Scientist: The target is acyl carrier protein from Bacillota: MLAKLKEIIASIMKIDVSGITEASRLKEDLKADSLDKINMLMALEEAYDIEMDEDEALAFKTVGDVVEYLAKEL

The starting nanobody, numbered sequentially along the chain, is: QVQLVESGGGLVQAGDSLTLSCAASGRTDNVKAVGWFRQHPGKEREFVASIRVKNDRTYYADSVKGRFTISRDDVKNMVYLQMNSLKPEDTAVYYCAALELLLTGGTLYSYDYWGQGTQVTVSS

Predicted complex (target, then binder):
Amino acid sequence: MLAKLKEIIASIMKIDVSGITEASRLKEDLKADSLDKINMLMALEEAYDIEMDEDEALAFKTVGDVVEYLAKEL
Amino acid sequence: QVQLVESGGGLVQAGDSLTLSCAASGRTDNVKAVGWFRQHPGKEREFVASIRVKNDRTYYADSVKGRFTISRDDVKNMVYLQMNSLKPEDTAVYYCAALELLLTGGTLYSYDYWGQGTQVTVSS
């Protein structure tokens, strides 16, 4: 799950994801702005064939938050 | 291959309204979102608004919330930006952009398509 999530982050944000952990902060460590988070939401929906709410996605603070959300939905 | 053509730009007075249109053509099956960006003279392009094709959910930059509205017409393959209460600070070239996402062989491919831009000038 984390490995696939890192591929999605790399594709959308064009960054080196090799150092990303579940503790990594989306805003502070990855420098994701609101548009980056919305783009990642859309990519996650495509990759996992799920439906996500923008307000929930914008509230995620760490990569671990995303992993926990996906674990519940999948 | 997605082609985007913006229209509707022009010169207006502060406080006026203006509607921009974006016509999409070509293969749009995998377009997941369409948005508007703008570029002020000498500055980087900045996000204005976007709309998701799947559910028509919208997102706006803080600087335009409450004044601008993005919408789309799926039958006509059109996306609109209604700009109300225009300010001189809104003066920029406005670009329509589309995000295409393809998942093939477990790999996600992301493609951005851009129009040529349309000038909006707001005089005080």
């Amino acid at each position: 799950m984390l490995a696939k999530l890192k591929e999605i982050i790399a594709s959308i944000m064009k960054i080196d994801v090799s150092g990303i952990t579940e503790a990594s902060r989306l805003k502070e460590d990855l420098k994701a702005d609101s548009l980056d988070k919305i783009n990642m939401l859309m990519a996650l929906e495509e990759a996992y064939d799920i439906e996500m709410d923008e307000d929930e996605a914008l509230a995620f603070k760490t990569v671990g938050d995303v992993v926990e959300y996906l674990a519940k939905e999948l | 291959q997605v082609q985007l053509v913006e229209s509707g730009g022009g010169l207006v007075q502060a406080g006026d309204s203006l509607t921009l249109s974006c016509a999409a053509s070509g293969r749009t099956d995998n377009v997941k979102a369409v948005g508007w960006f703008r570029q002020h003279p000498g500055k980087e392009r900045e996000f204005v608004a976007s709309i998701r094709v799947k559910n028509d959910r919208t997102y706006y930059a803080d600087s335009v919330k409450g004044r601008f509205t993005i919408s789309r017409d799926d039958v006509k393959n059109m996306v609109y930006l209604q700009m109300n209460s225009l300010k001189p600070e809104d003066t920029a070239v406005y670009y329509c952009a589309a995000l295409e996402l393809l998942l093939t062989g477990g790999t996600l491919y992301s493609y951005d398509y851009w129009g040529q831009g349309t000038q909006v000038t707001v005089s005080s």

Every structure and binding effect we discuss is inferred by computation rather than measured.

What happens with the binder mutations p.Lys54Arg in CDR2 and p.Leu103Phe in CDR3?

Colleague: Predicted binding is greatly improved, and this candidate becomes the parent for further mutations. Lys54 only grazes the target, whereas Arg54 forms a salt bridge with target Glu45. Leu103 is similarly peripheral, while the larger Phe103 lies against target Lys4, Glu46 and Ala47. Either mutation, or both, could explain the gain.

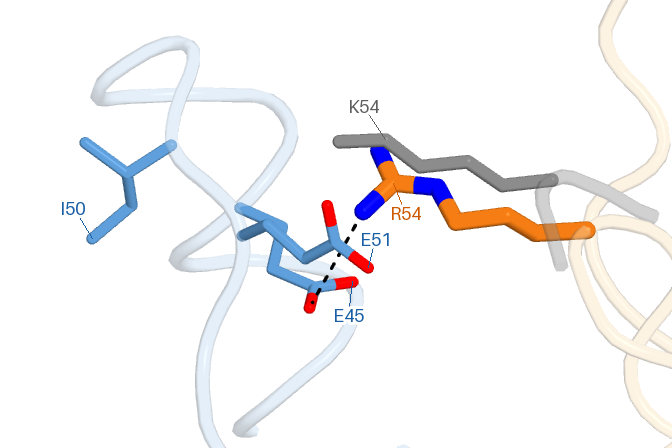
Binder p.Lys54Arg beside target Glu45, Ile50 and Glu51, with the old side chain gray, the new one orange and target residues blue. These views use one predicted model apiece and draw its polar contacts as dashes; the text goes by what most predictions agree on, which may be fewer bonds.

Scientist: What about p.Tyr59Gly in CDR2?

Colleague: It ranks far lower. The parent's Tyr59 rests on target Ile38 and hydrogen-bonds to target Glu54. Glycine has no side chain for either job, which may be why no reliable binding pose emerges.

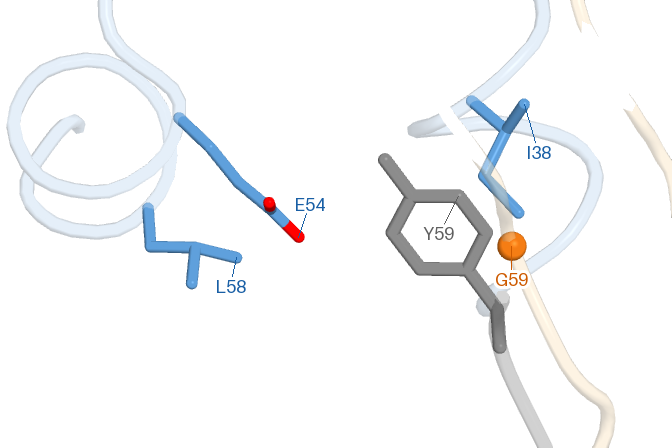
Binder p.Tyr59Gly with target Ile38, Glu54 and Leu58.

Scientist: How do p.Leu99Phe and p.Asp112Tyr, both in CDR3, fare?

Colleague: Computed binding goes up, and both are carried forward. Phe99 keeps the leucine's contact with target Asn39 and also reaches target Met42. Asp112 has no consistent partner, but Tyr112 hydrogen-bonds to that same Asn39. The larger side chains seem to cover this target helix more fully, though their separate effects are unresolved.

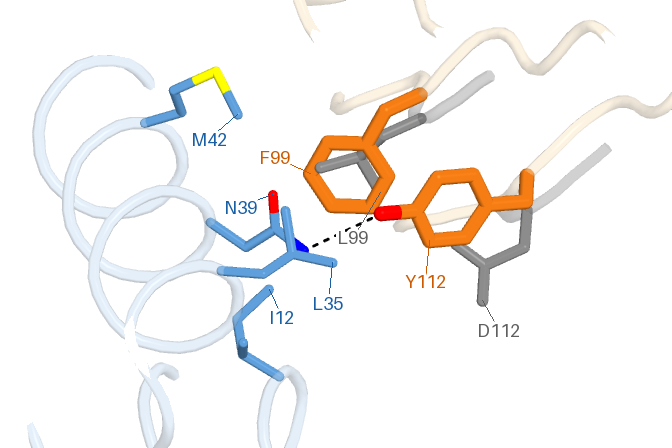
Binder p.Leu99Phe and p.Asp112Tyr with target Ile12, Leu35, Asn39 and Met42.

Scientist: And p.Arg57Asp in CDR2?

Colleague: That is predicted to be deleterious. Arg57 forms salt bridges with target Glu54 and Asp55. Aspartate removes them and places a negative charge next to Glu54, where it is probably repelled. Binder Tyr59 also loses its hydrogen bond to that glutamate.

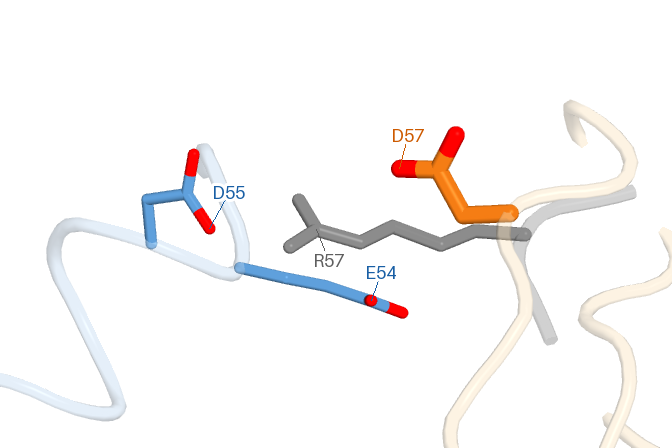
Binder p.Arg57Asp beside target Glu54 and Asp55.

Scientist: What does p.Tyr112Trp do in CDR3?

Colleague: Predicted binding is reduced. The tyrosine's hydrogen bond to target Asn39 disappears, and tryptophan only brushes target Leu35 and Asn39. A bigger ring apparently cannot replace a well-placed hydroxyl.

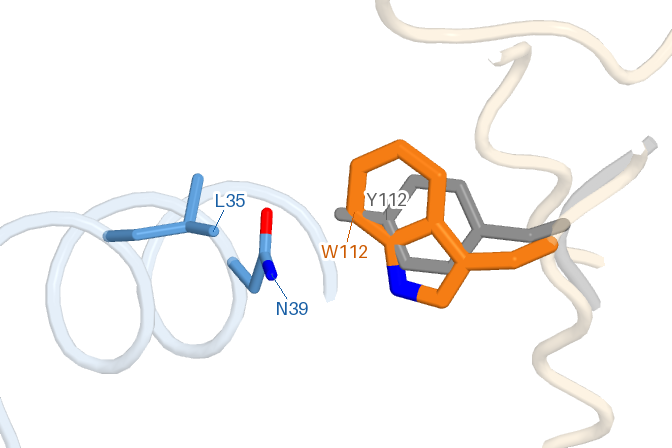
Binder p.Tyr112Trp near target Leu35 and Asn39.

Scientist: Staying in that loop, what about p.Leu108Arg?

Colleague: This candidate is expected to be a much weaker binder. Leu108 nestles against target Ile8 and Ala43, whereas arginine contacts target Ala47, which binder Phe103 no longer touches. The likely problem is a long, charged side chain on a nonpolar patch.

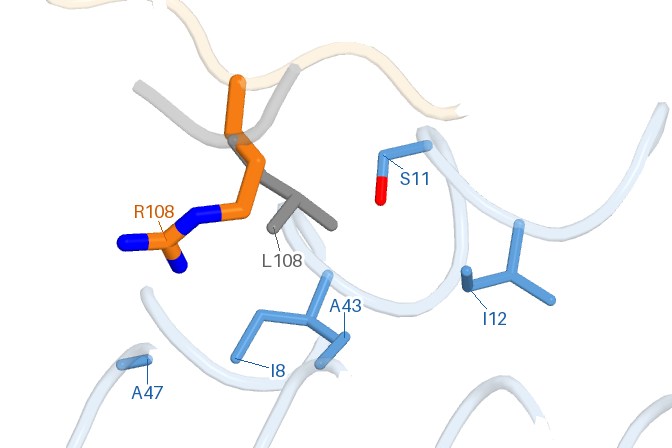
Binder p.Leu108Arg among target Ile8, Ser11, Ile12, Ala43 and Ala47.

Scientist: Suppose p.Arg54His in CDR2 comes with p.Leu101Asn in CDR3?

Colleague: Computed binding drops sharply, and the complex cannot be modelled with confidence. In the parent, Arg54 pairs with target Glu45 and Leu101 covers target Met42 and Ala43. Histidine is shorter than arginine and mostly uncharged, and asparagine is polar, so either could be responsible.

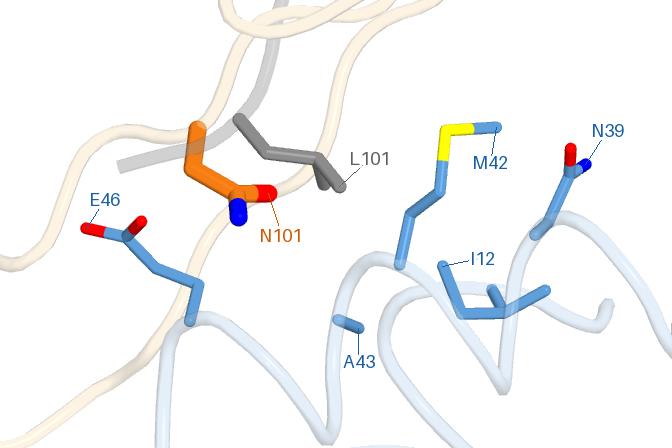
Binder p.Leu101Asn with target Asn39, Met42, Ala43 and Glu46.

Scientist: What if p.Arg54Lys in CDR2 is paired with p.Tyr112Asp in CDR3?

Colleague: The candidate ranks far below the parent. Both positions return to their starting residues. Lys54 gives up the salt bridge to target Glu45 and merely skims target Ile50 and Glu51, while Asp112 loses the hydrogen bond to target Asn39. Positive charge alone does not preserve the modelled bridge, though its share of the loss is unclear.

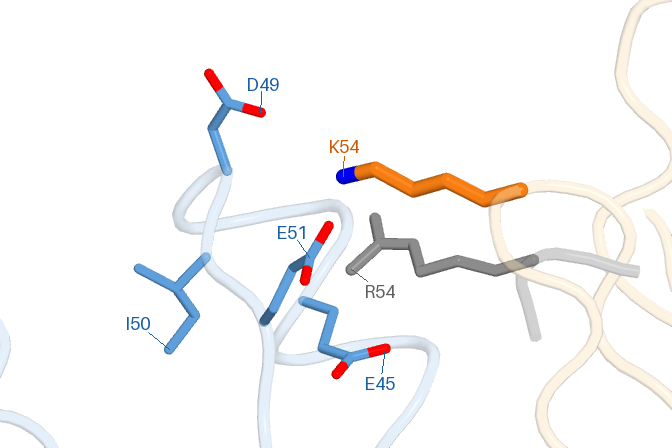
Binder p.Arg54Lys near target Glu45, Asp49, Ile50 and Glu51.

Scientist: How does p.Tyr59Arg in CDR2 compare?

Colleague: It is predicted to be strongly deleterious. Arginine trades the tyrosine's interactions for a salt bridge to target Glu45, a hydrogen bond to the backbone of target Met52, and packing against target Leu41 and Glu54. But the binder shifts: its Lys32 loses a salt bridge to target Glu46, its Arg52 leaves target Met42, and its Glu44 approaches the like-charged target Asp33. Those costs seem to outweigh the local gains.

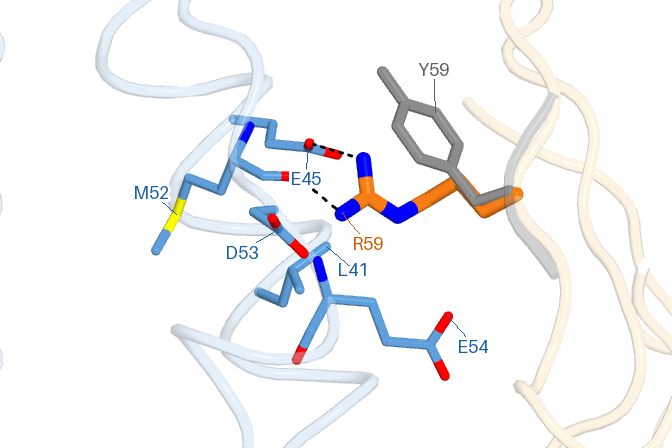
Binder p.Tyr59Arg with target Leu41, Glu45, Met52 and Glu54, the old binder laid onto the new pose.

Scientist: And p.Ser110Asn in CDR3?

Colleague: Predicted binding is improved, making this the new parent. Serine hardly reaches target Ser11, Ile12 and Lys14. Asparagine hydrogen-bonds to Ser11 and rests against Ile12, suggesting that a slightly longer polar side chain closes the gap.

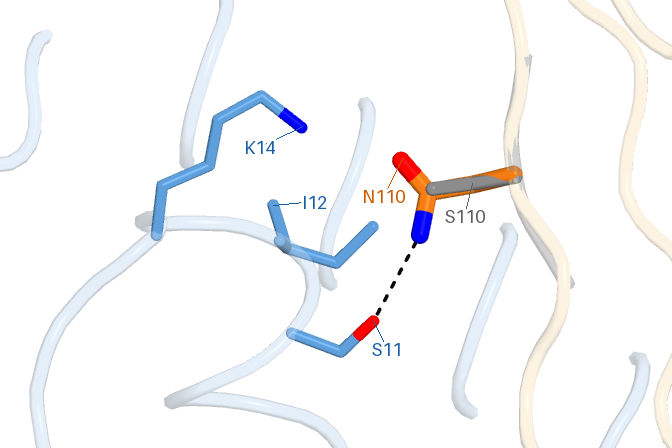
Binder p.Ser110Asn beside target Ser11, Ile12 and Lys14.

Scientist: What comes of p.Arg54Lys in CDR2 with p.Phe99Gln in CDR3?

Colleague: Computed binding goes down steeply. Lys54 again fails to bridge to target Glu45. Gln99 hydrogen-bonds to target Asn39 but lacks the ring's packing against target Asn39 and Met42, and binder Asn110 loses its bond to target Ser11. The new polar contact apparently cannot offset these combined losses.

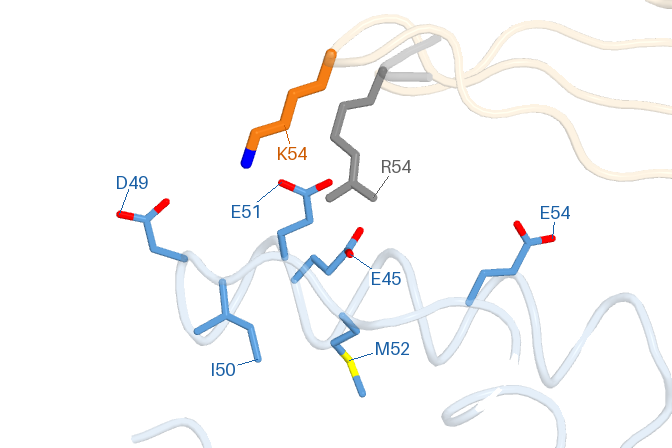
Binder p.Arg54Lys with target Glu45, Ile50, Glu51 and Glu54.

Scientist: And p.Phe99Pro on its own?

Colleague: It ranks much lower, with no dependable pose. Proline removes the aromatic ring that covers target Asn39 and Met42. It also restricts the backbone, so it may distort CDR3.

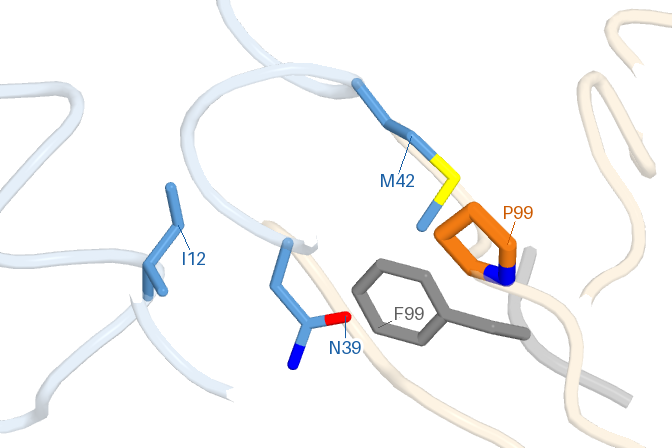
Binder p.Phe99Pro near target Ile12, Asn39 and Met42.

Scientist: What about p.Lys32Gly in CDR1 together with p.Phe103Trp in CDR3?

Colleague: Predicted binding is greatly reduced. Glycine cannot make the lysine's salt bridge to target Glu46, and tryptophan may be too bulky where Phe103 meets target Lys4, Glu46 and Ala47. The binder's placement is too uncertain to check that fit or apportion the loss.

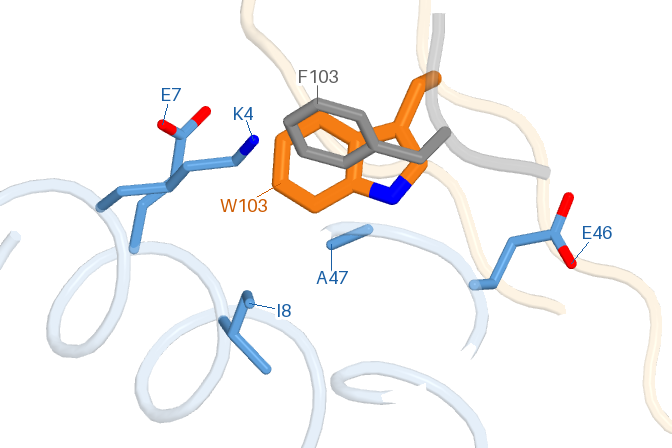
Binder p.Phe103Trp with target Lys4, Ile8, Glu46 and Ala47.

Scientist: How does CDR3 respond to p.Leu101Phe plus p.Tyr112Leu?

Colleague: A much weaker binder is expected. Phe101 keeps contact with target Met42 and Ala43 and adds target Glu46, while Leu112 touches target Leu35 instead of hydrogen-bonding to target Asn39. The pose moves, breaking the salt bridges of binder Lys32 and Arg54. Added packing seems a poor exchange for those polar interactions.

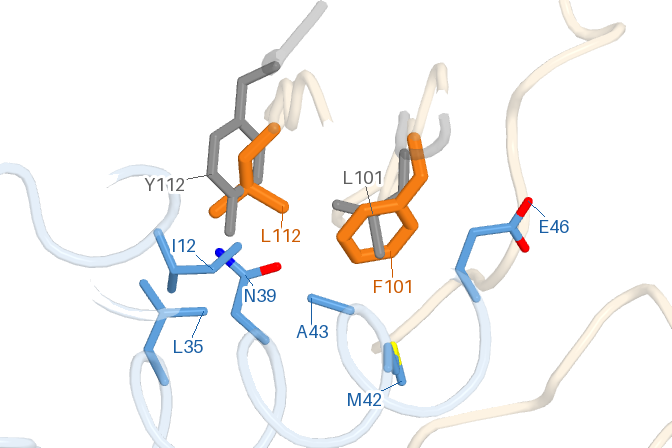
Binder p.Leu101Phe and p.Tyr112Leu with target Leu35, Asn39, Met42, Ala43 and Glu46.

Scientist: What does p.Tyr59Lys give in CDR2?

Colleague: It is predicted to be highly deleterious, and no trustworthy pose is found. Lysine could in principle pair with target Glu54, but it lacks the ring that tyrosine lays against target Ile38. As with arginine, complementary charge appears insufficient here.

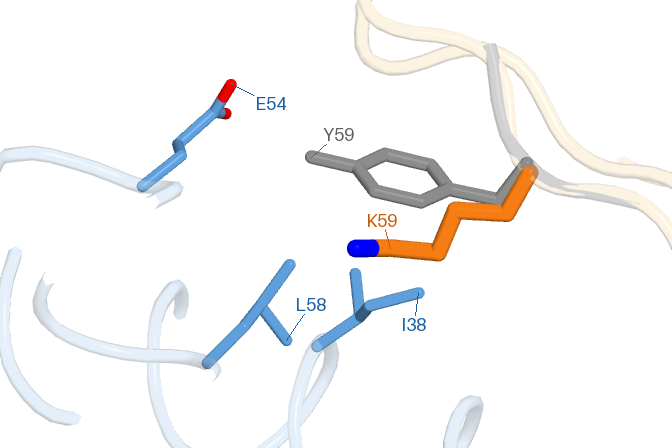
Binder p.Tyr59Lys laid onto the parent's pose, with target Ile38, Glu54 and Leu58.

Scientist: And p.Asn55Val in CDR2 alongside p.Phe103Ile in CDR3?

Colleague: Computed binding falls a long way. Valine cannot reproduce the asparagine's side-chain hydrogen bonding near target Glu54, and isoleucine offers less surface than phenylalanine to target Lys4, Glu46 and Ala47. Without a convincing model of the complex, both explanations remain tentative.

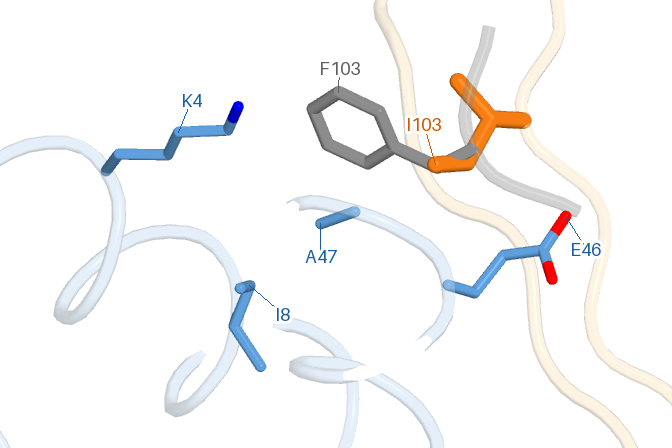
Binder p.Phe103Ile among target Lys4, Ile8, Glu46 and Ala47.

Scientist: What happens with p.Tyr59Val in CDR2 and p.Phe99Ser in CDR3?

Colleague: The pair ranks far lower, and its pose is uncertain. Both aromatic rings give way to small side chains, probably sacrificing packing against target Ile38, Asn39 and Met42, along with the hydrogen bond to target Glu54.

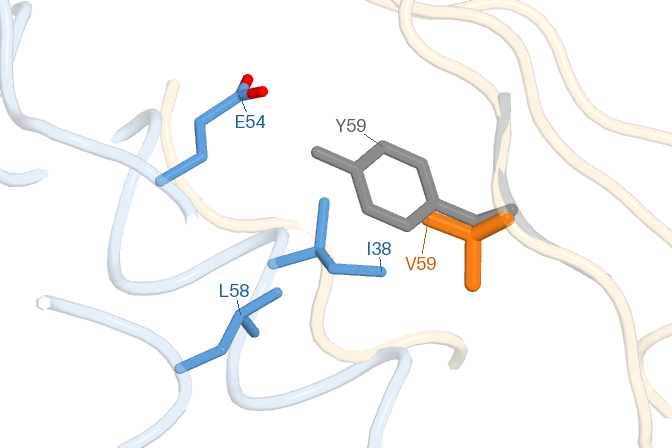
Binder p.Tyr59Val laid onto the parent's pose, beside target Ile38, Glu54 and Leu58.

Scientist: How about p.Lys32His in CDR1 with p.Tyr59Trp in CDR2?

Colleague: Predicted binding is reduced. His32 makes a hydrogen bond to target Glu46 in place of a salt bridge. Trp59 spreads across target Ile38, Glu54 and Leu58 but lacks the tyrosine's hydrogen bond. Keeping a ring may explain why the drop is milder than with the other replacements of Tyr59, although neither mutation is tested alone.

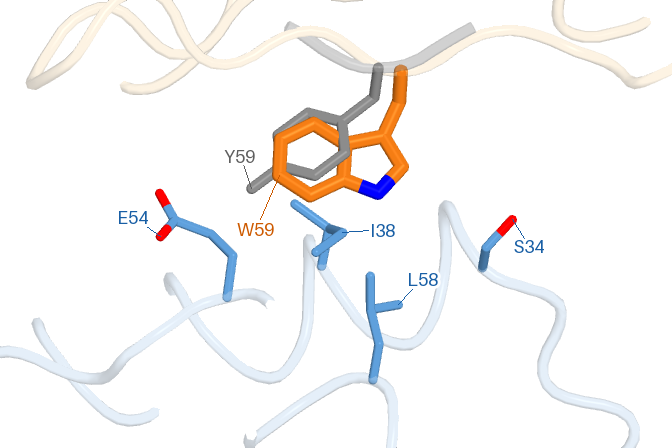
Binder p.Tyr59Trp with target Ser34, Ile38, Glu54 and Leu58.

Scientist: Which candidate ranks highest overall?

Colleague: The one carrying p.Lys54Arg, p.Leu99Phe, p.Leu103Phe, p.Ser110Asn and p.Asp112Tyr, with predicted binding far above the start: QVQLVESGGGLVQAGDSLTLSCAASGRTDNVKAVGWFRQHPGKEREFVASIRVRNDRTYYADSVKGRFTISRDDVKNMVYLQMNSLKPEDTAVYYCAAFELLFTGGTLYNYYYWGQGTQVTVSS

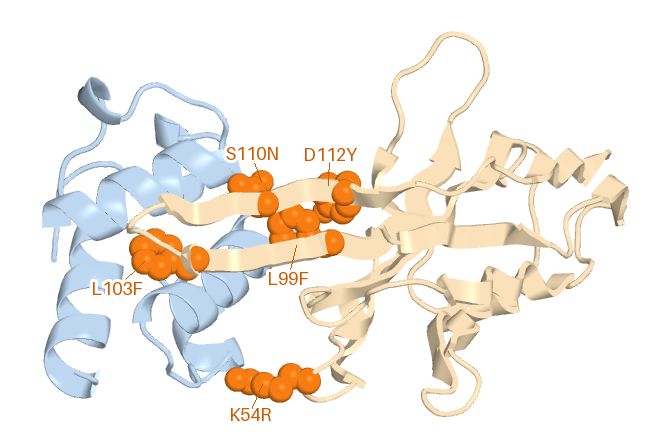
The final complex, with the target pale blue, the binder pale orange and side chains that differ from the start as orange spheres.

Scientist: So what does this target want from a binder?

Colleague: The predictions favor well-placed positive charges facing its acidic residues: binder Lys32 at target Glu46, binder Arg52 and Arg54 at target Glu45, and binder Arg57 at target Glu54 and Asp55. Binder Arg52, Asn55 and Tyr59 also engage target Glu54. Tyrosine, combining a ring with a hydroxyl, is preferred over every alternative tried at position 59.

Along the target's helices, they favor nonpolar cover. Binder Phe99, Leu101, Phe103 and Leu108 span the surface around target Ile12, Met42, Ala43 and Ala47, while the unvaried framework residues Phe37 and Phe47 meet target Leu35. Binder Asn110 and Tyr112 have the reach to hydrogen-bond to target Ser11 and Asn39, respectively.

The evidence is clearest at binder positions 57, 59, 99, 108, 110 and 112, where mutations are tested singly. There, the predictions argue against an acid at 57, glycine or a positive charge at 59, proline at 99, arginine at 108 and tryptophan at 112. They also disfavor new contacts that shift the binder and break existing salt bridges.